The target is a BsuPI-related putative proteinase inhibitor from Alkaliphilus.

Target sequence: MKLVGGYEKESNGIEINFQLENMLNNSVSLTFPSGQQYEIYIVNDGGEEVYRYSEDRFFTMAMMMKQLEPGERLSWKEVWNYTNKAGQKLTNGQYKVYVELKAMADDPGIVSRSNLQLTLELNI

Starting binder sequence: SRERIVHLSPGAHGLLMWHFDHQDEEGADERFRERLAALSDEDREELLRYAGMFPRPFAEYLREQ

Computed backbone of the complex, before any changes:
Amino acid sequence: MKLVGGYEKESNGIEINFQLENMLNNSVSLTFPSGQQYEIYIVNDGGEEVYRYSEDRFFTMAMMMKQLEPGERLSWKEVWNYTNKAGQKLTNGQYKVYVELKAMADDPGIVSRSNLQLTLELNI
Amino acid sequence: SRERIVHLSPGAHGLLMWHFDHQDEEGADERFRERLAALSDEDREELLRYAGMFPRPFAEYLREQ
């Protein structure tokens, strides 16, 4: 199992699409310790964080367990509007988009933490 | 059933989240034990009651502490 994804540029930003498919022949259990199923943060080439998905959001304090059968997929989609934390529209530059599933595998020998992480390179 | 939702008390849930976020840090085991010891008796009992429902790595970690 490995988190994969990409983005599509749109008129006012990007749409980030990412998914996790159980490519194994057995069921895999994932636990999300809270309502926050993923994190996305975007960093410019100077190392400054310009976006963080969780920054102004609330999440439930509920633990959710999901069992994925062979071939089953989870999919997510998020939008960034090219705006930094100060509200300024970014017009050019190089960025890295970090995506992390906020989940634990019941068997970490089969699904490592790095398999639940994704880095995308973005040029505006 | 393929999906299950468990609601813990804020204290018990906070410890689970703390472990998830900090488990790889130096000195994390000692700080976890301090946080576990600081829980109310009710919150510690809740963690033990639901131990079989936690991800296996965390359930094992709890038993060793």
């Amino acid at each position: 199992m490995k988190l994969v994804g990409g983005y599509e540029k749109e008129s006012n930003g990007i749409e980030i699409n990412f998914q996790l498919e159980n490519m194994l022949n057995n069921s895999v259990s994932l636990t999300f310790p809270s309502g926050q199923q993923y994190e996305i943060y975007i960093v410019n080439d100077g190392g400054e964080e310009v976006y963080r998905y969780s920054e102004d959001r609330f999440f439930t304090m509920a633990m959710m367990m999901k069992q994925l059968e062979p071939g089953e997929r989870l999919s997510w989609k998020e939008v960034w509007n090219y705006t930094n934390k100060a509200g300024q529209k970014l017009t050019n530059g190089q960025y890295k988009v970090y995506v992390e599933l906020k989940a634990m595998a019941d068997d970490p020998g089969i699904v490592s933490r790095s398999n639940l992480q994704l880095t995308l390179e973005l040029n505006i | 059933s393929r999906e299950r939702i468990v609601h813990l008390s804020p204290g018990a849930h906070g410890l689970l989240m703390w472990h998830f976020d900090h488990q790889d840090e130096e000195g994390a085991d000692e700080r976890f034990r301090e946080r576990l010891a600081a829980l109310s008796d009710e919150d510690r009992e809740e963690l033990l009651r639901y131990a079989g429902m936690f991800p296996r790595p965390f359930a094992e970690y709890l038993r060793e502490q």

All structures and changes in binding described here are computed predictions, and none has been checked by experiment.

## Round 1: Glu3Gln + Phe20His

The starting binder is the first reference. Its Glu3, on the N-terminal strand, lies against target Lys66, while Phe20, on the first helix, rests among target Pro33, Lys102, Ala103 and Met104.

With Glu3Gln + Phe20His, predicted affinity decreases. No reliable bound structure emerges, but polar histidine may be a poor partner for this largely nonpolar patch.

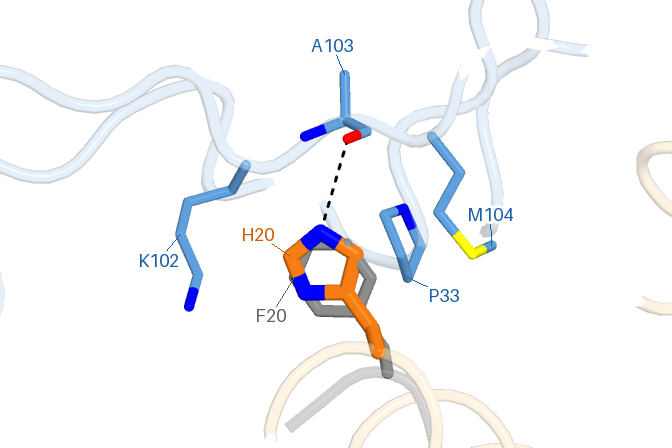
Phe20His beside target Pro33, Lys102, Ala103 and Met104, with the old side chain gray, the new one orange and target residues blue. Only one of the repeated predictions is pictured each time, with dashes for its possible hydrogen bonds; only those that persist from model to model count as bonds in the text.

## Round 2: Val6Ile + Phe20Tyr

Binder Val6 pairs its backbone with target Met63 and packs against it. Val6Ile enlarges this strand residue, and Phe20Tyr adds a hydroxyl to the ring facing target Pro33.

Predicted affinity is essentially unchanged, and the reference stays. Ile6 keeps valine's contacts. Tyr20 retains the ring's packing and adds hydrogen bonds, including to target Glu100 and the Leu101 and Ala103 backbone. These may only repay the cost of removing water from polar groups.

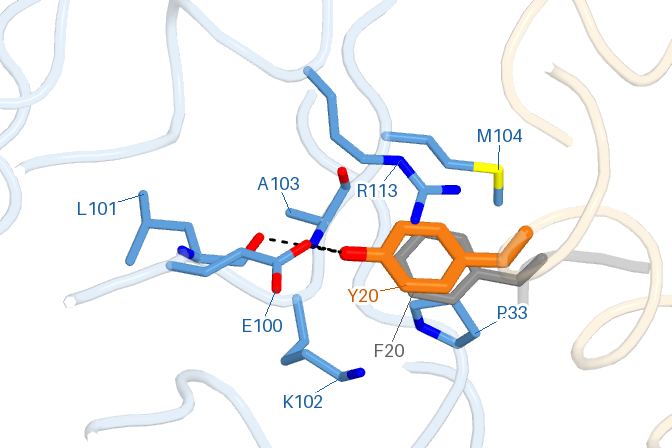
Phe20Tyr with target Pro33, Glu100 through Met104, and Arg113.

## Round 3: Pro10Ala + His13Tyr

Pro10 and His13, on the binder's first helix, both touch target Met61. His13 also hydrogen-bonds to the target backbone at Pro33 and Met61.

Pro10Ala + His13Tyr is predicted to impair binding, and the variant cannot be placed with confidence. Tyrosine may be too long to reproduce those hydrogen bonds, although losing the proline could also matter.

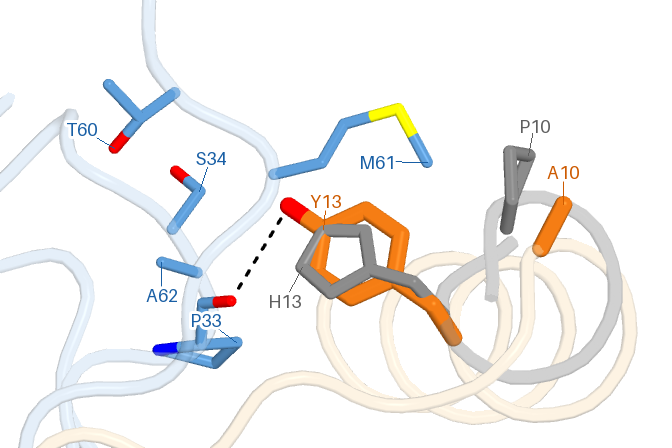
His13Tyr and Pro10Ala near target Pro33, Ser34, Thr60, Met61 and Ala62.

## Round 4: Ile5Phe + Val6Ala

On the binder's strand, Ile5 leans on target Met64 and Val6 on target Met63. Ile5Phe + Val6Ala enlarges one and trims the other.

Predicted affinity decreases sharply, and the binding mode becomes uncertain. Both mutations remove β-branched side chains, which favor extended backbones, so strand pairing may suffer along with the fit against the methionines.

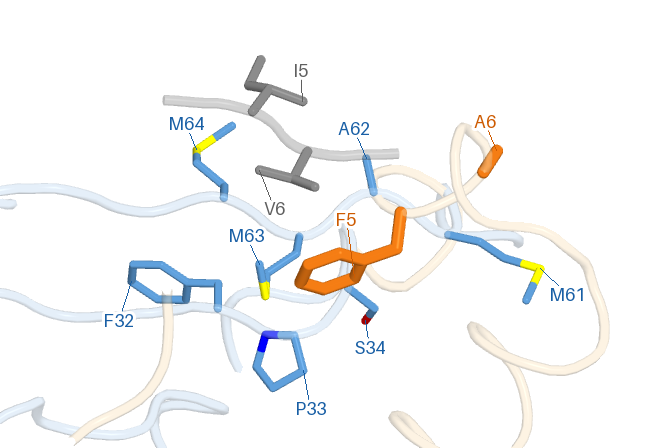
Ile5Phe and Val6Ala, laid onto the reference pose, near target Phe32 through Ser34 and Met61 through Met64.

## Round 5: Glu3Gln + Asp21Gln

Glu3Gln + Asp21Gln neutralizes two binder acids: Glu3, beside target Lys66, and Asp21, which forms a salt bridge from the first helix to target Lys102.

Predicted binding holds steady, and neither mutation is kept. Gln3 still touches Lys66, whereas Gln21 has no lasting contact, so the salt bridge appears dispensable. The tolerance of Glu3Gln also points to Phe20His as the likelier liability in round 1.

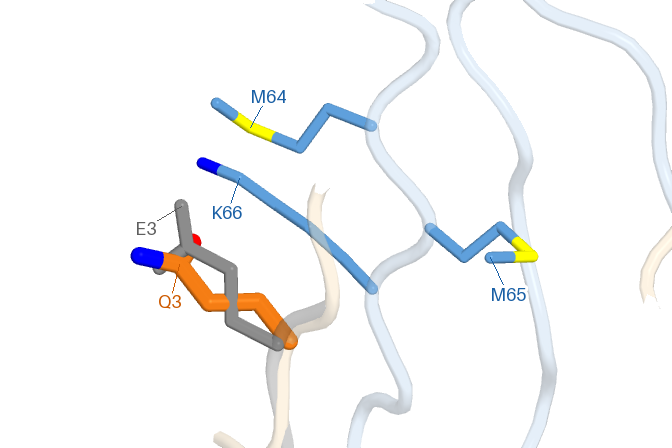
Glu3Gln beside target Met64, Met65 and Lys66.

## Round 6: Arg2Tyr + His13Gln + Phe20Val

Binder Arg2 pairs its backbone with target Gln67, His13 bonds to the target backbone at Pro33 and Met61, and Phe20 covers the patch around target Met104.

With Arg2Tyr + His13Gln + Phe20Val, predicted affinity increases greatly, and this design becomes the reference. Tyr2 keeps the pairing and adds packing against Gln67, while Gln13 preserves histidine's hydrogen bonds. Val20 gives up target Ala103, but its backbone now bonds to target Arg113, which also packs against binder Gln23 and Asp24 while losing its salt bridge to the latter. A compact valine and a flexible glutamine may let the helix settle better, though no single mutation can take the credit.

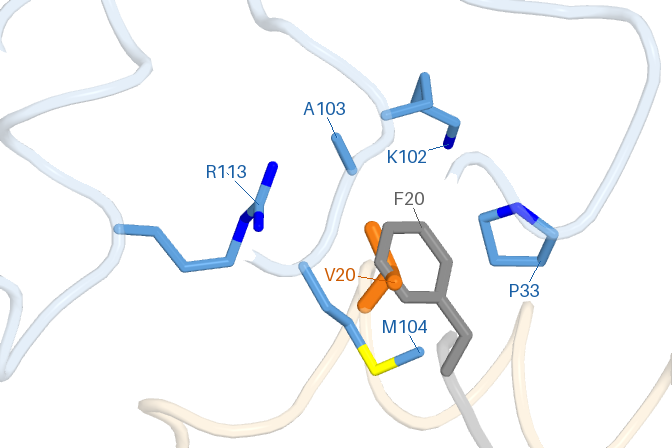
Phe20Val among target Pro33, Lys102, Ala103, Met104 and Arg113.

## Round 7: Met17Ala + Ala38Lys

Met17Ala shortens a first-helix side chain that lies over target Pro33 and Ser34. Ala38Lys adds charge at a second-helix position with no stable target contact.

The pair leaves predicted affinity about level and is not carried forward. Ala17 only grazes Pro33, and Lys38 stays out of contact, suggesting that the methionine's packing contributes little.

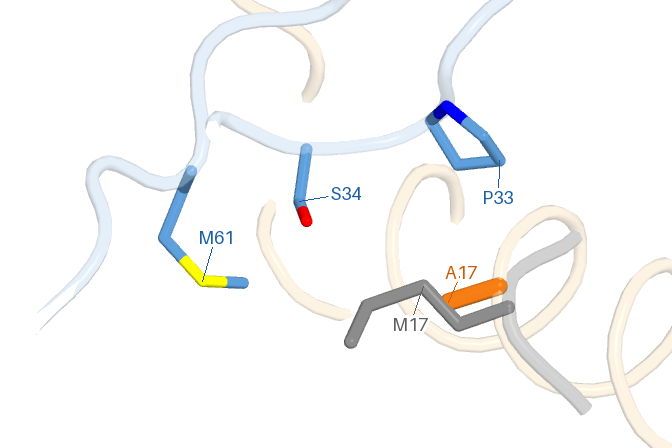
Met17Ala near target Pro33, Ser34 and Met61.

## Round 8: Leu16Met + Arg56Asp + Phe58Met

Leu16, on the binder's first helix, touches target Pro33. On its fourth helix, Arg56 forms a salt bridge with target Asp106, and Phe58 meets target Met104.

Leu16Met + Arg56Asp + Phe58Met is predicted to impair binding. Met16 shifts to target Met63, Asp56 turns to target Thr31 and Met65, and Met58 contacts target Thr31 and Met104. Reversing the charge beside Asp106 is a plausible cause, but the altered packing may share the blame.

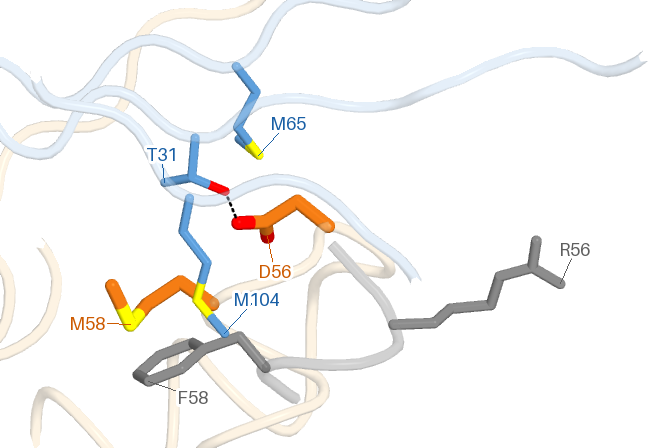
Arg56Asp and Phe58Met near target Thr31, Met65 and Met104, with the old binder laid onto the new pose.

## Round 9: Phe54Leu + Phe58Arg

Phe54Leu + Phe58Arg removes two binder rings: loop residue Phe54 covers target Met63 and Met65, and Phe58 touches target Met104.

Predicted affinity decreases. Leu54 merely brushes Met104, and Arg58 finds no steady partner. Aromatic rings pack well against methionine's polarizable side chain, and losing that packing probably accounts for the decline.

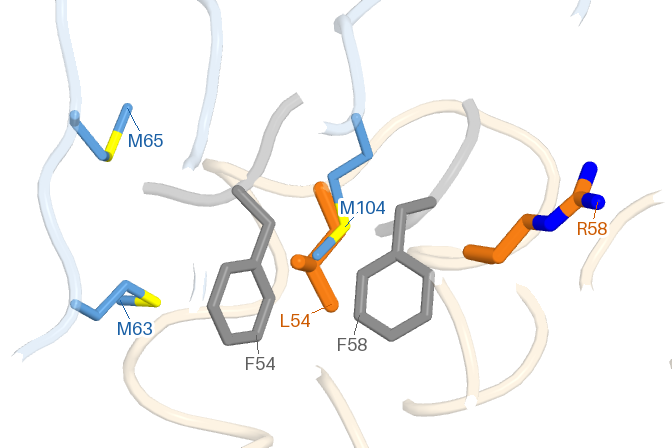
Phe54Leu and Phe58Arg with target Met63, Met65 and Met104.

## Round 10: Tyr2Ile + Leu8Trp + Leu16Phe

In the reference, Tyr2 pairs with target Gln67, loop residue Leu8 touches target Met63, and Leu16 touches target Pro33.

Tyr2Ile + Leu8Trp + Leu16Phe is predicted to impair binding. Ile2 loses the pairing, and binder Ser1 loses its hydrogen bond to target Glu72. Trp8 stays on Met63, while Phe16 spreads over target Thr31, Pro33, Met63 and Met104. A loosened strand end or crowding by the larger rings may outweigh the added contact.

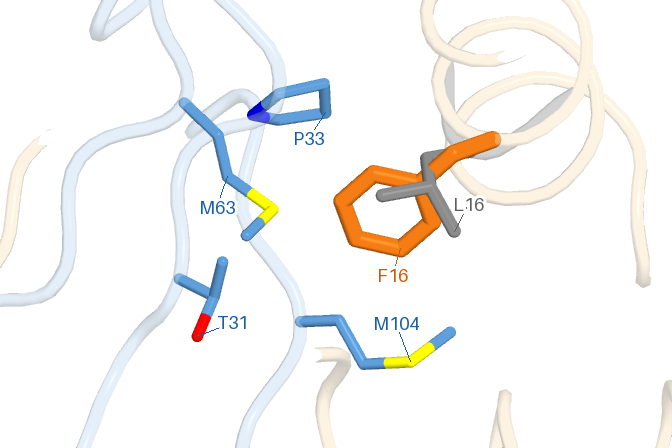
Leu16Phe among target Thr31, Pro33, Met63 and Met104.

## Round 11: Leu16Phe + Gln23Ile

Leu16Phe again replaces the leucine on target Pro33, now together with Gln23Ile, at a binder loop position that lies against target Arg113.

A large decrease in predicted affinity follows. Phe16 again reaches more of the target, but Ile23 scarcely meets Arg113, and binder Gln13 loses its bond to the target Met61 backbone. The ring may displace the helix, and isoleucine offers arginine no polar partner; the two effects cannot be separated.

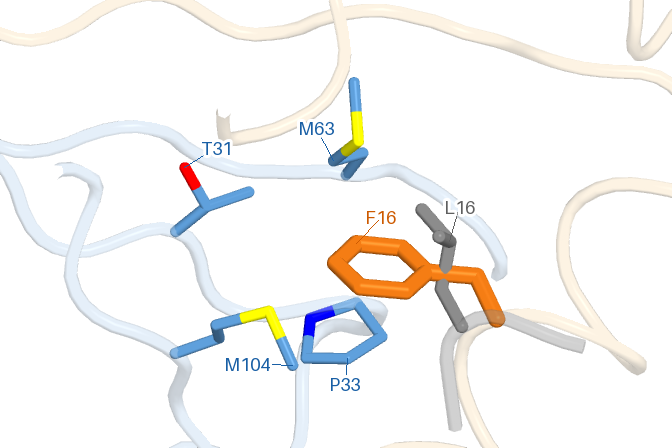
Leu16Phe with target Thr31, Pro33, Met63 and Met104.

## Round 12: Glu3Asp + Gln23Glu

Glu3Asp shortens the binder acid lying against target Met64 and Lys66. Gln23Glu puts a negative charge on the residue touching target Arg113.

The pair is predicted to improve binding and gives the new reference. Glu23 forms a salt bridge with Arg113. Asp3 stays on Lys66 and hydrogen-bonds to the target backbone at Met65 and Gln67, while binder Tyr2 moves from Gln67 to target Phe32, Gln37 and Met64. Charge pairing is an attractive explanation, although the rearranged strand may contribute.

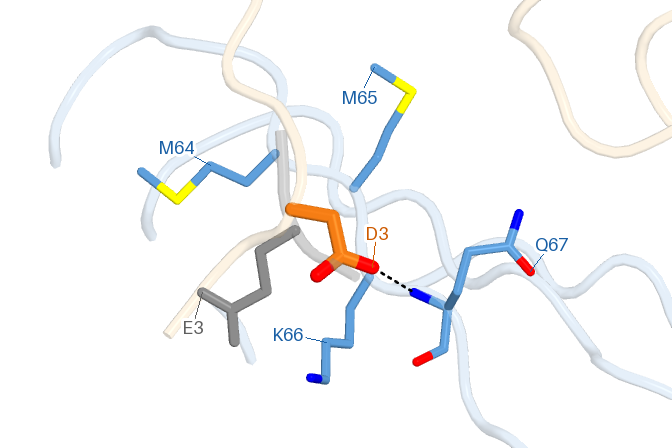
Glu3Asp beside target Met64, Met65, Lys66 and Gln67.

## Round 13: Ile5Val + Leu16Asp

Ile5Val trims the binder side chain on target Met64, and Leu16Asp turns the one on target Pro33 into an acid.

Predicted affinity decreases steeply, with no dependable model of the complex. Aspartate is the likelier culprit, since it supports helices poorly and would bring charge against a nonpolar surface.

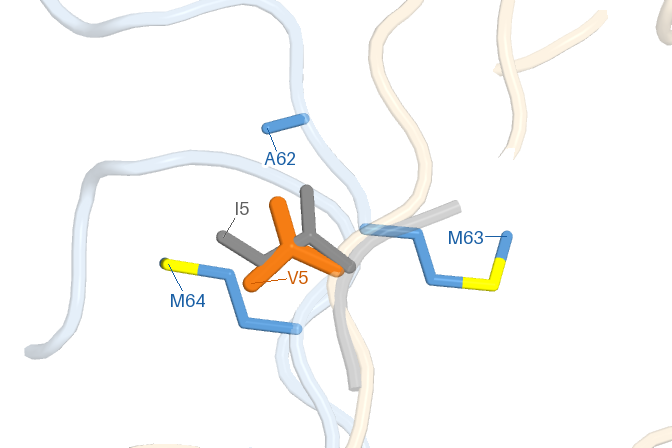
Ile5Val beside target Ala62, Met63 and Met64.

## Round 14: Gln13Ile + Pro55Val

Binder Gln13 bonds to the target backbone at Pro33 and Met61. Pro55, in a binder loop, nestles among target Thr31, Met104, Ala105 and Asp106.

Gln13Ile + Pro55Val is predicted to impair binding. Ile13 touches Pro33 and Met61, but its side chain cannot hydrogen-bond, and Val55 retains only Met104. Either the lost polar anchor or the poorer loop fit could be responsible.

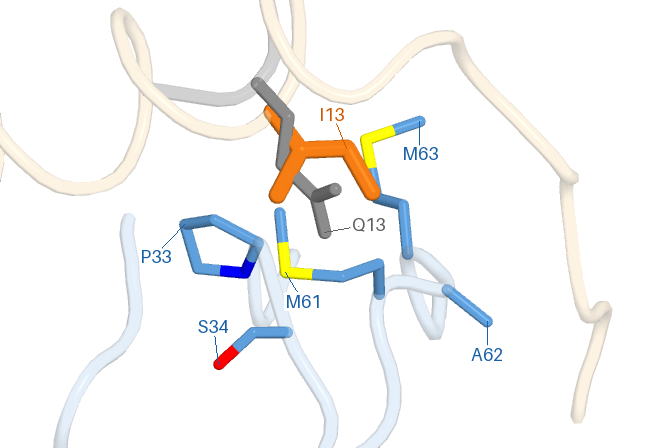
Gln13Ile near target Pro33, Ser34 and Met61 through Met63.

## Round 15: Arg4Ala + Val6Ile + Phe54Asp

Binder Arg4 and Val6 pair with and pack against target Met65 and Met63, respectively, and binder Phe54 also rests on Met63.

Arg4Ala + Val6Ile + Phe54Asp is predicted to impair binding severely, leaving no trustworthy pose. Because Val6Ile is tolerated in round 2, suspicion falls on the charge placed beside Met63 and on the loss of arginine's packing.

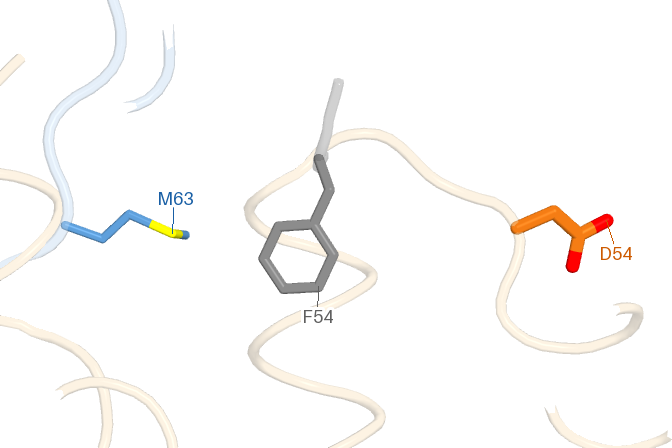
Phe54Asp beside target Met63, with the variant laid onto the reference pose.

## Round 16: Tyr2Lys + Gly52Pro

Binder Tyr2 sits against target Phe32, Gln37 and Met64, hydrogen-bonding to Gln37. Gly52, in the binder's third helix, has no persistent target contact.

Predicted affinity increases with Tyr2Lys + Gly52Pro, and the variant becomes the reference. Lys2 restores backbone pairing with target Gln67, and binder Ser1 regains target Glu72, while binder Asp3 gives up its bonds to the target backbone. Pro52 remains off the interface. The gain may reflect a better-aligned strand end or a stiffer backbone ahead of binder Phe54.

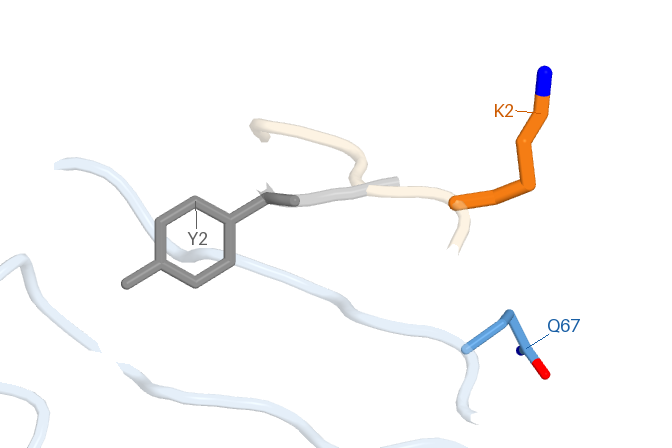
Tyr2Lys beside target Gln67, with the old binder laid onto the new pose.

## Round 17: Gln13Asn + Val20Ala

Gln13Asn + Val20Ala shortens two binder side chains. Gln13 bridges the target backbone at Pro33 and Met61, and Val20 contacts target Pro33, Lys102, Met104 and Arg113.

Predicted affinity decreases greatly. Asn13 keeps the bond to Pro33 but loses that to Met61. Ala20 packs only against Met104, although its backbone still bonds to Arg113. Both residues seem too short for their sites.

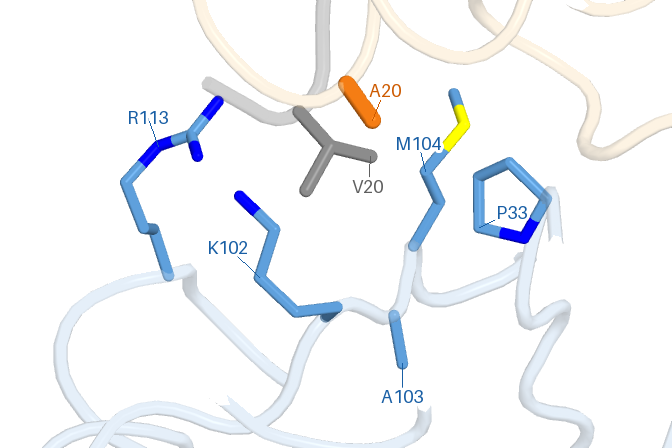
Val20Ala among target Pro33, Lys102, Ala103, Met104 and Arg113.

## Round 18: Gln13His + Val20Phe

Gln13His + Val20Phe restores the starting residues at the same binder positions, replacing the glutamine bonded to target Pro33 and Met61 and the valine beside target Met104.

This reversal is predicted to impair binding strongly. His13 loses the Met61 hydrogen bond. Phe20 adds target Ala103, yet binder Leu8 and Met17 lose contact with target Met63 and Met61, respectively. The rings may keep the helix from seating well, which supports a role for positions 13 and 20 in round 6 without distinguishing between them.

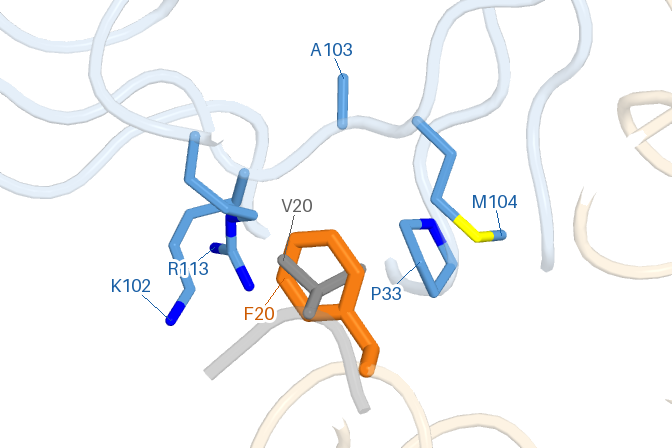
Val20Phe among target Pro33, Lys102, Ala103, Met104 and Arg113.

## The final design and the target's preferences

The best design is the reference from round 16, carrying Arg2Lys + Glu3Asp + His13Gln + Phe20Val + Gln23Glu + Gly52Pro. Its predicted affinity is far above that of the starting binder, and its interface is modelled with confidence.

Final binder sequence: SKDRIVHLSPGAQGLLMWHVDHEDEEGADERFRERLAALSDEDREELLRYAPMFPRPFAEYLREQ

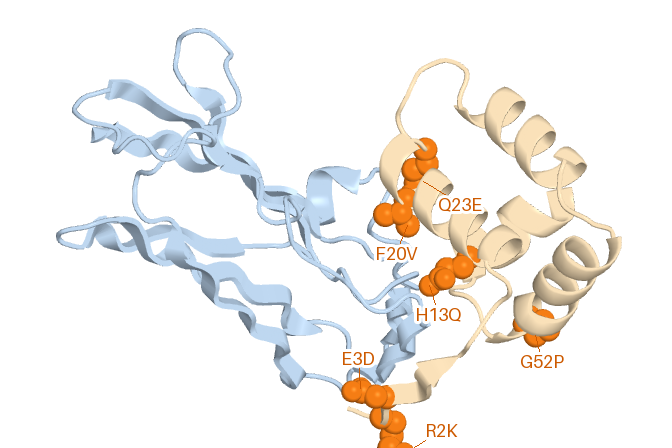
The final complex, with the target pale blue, the binder pale orange and side chains that differ from the start as orange spheres.

The predictions favor a binder strand whose positions 2, 4 and 6 pair with the target backbone at Gln67, Met65 and Met63, with β-branched hydrophobic residues at 5 and 6. On the first helix, they favor glutamine at 13 to reach the target backbone, leucine at 16 against target Pro33, and a compact valine at 20. Binder Phe54, Pro55 and Phe58 cover the target's methionine-rich surface. Around this core, binder Asp3, Glu23 and Arg56 complement the charges of target Lys66, Arg113 and Asp106, whereas binder Met17 and Asp21 appear less important.

Because the mutations come in groups, each positional preference is an inference. Together, the predictions argue against acids at binder positions 16, 54 and 56, extra bulk at 16, and either shortening positions 13 and 20 or filling both with rings. Additional contacts alone do not ensure better predicted binding: the favored side chains fit their own sites while leaving the strand pairing and neighboring packing intact.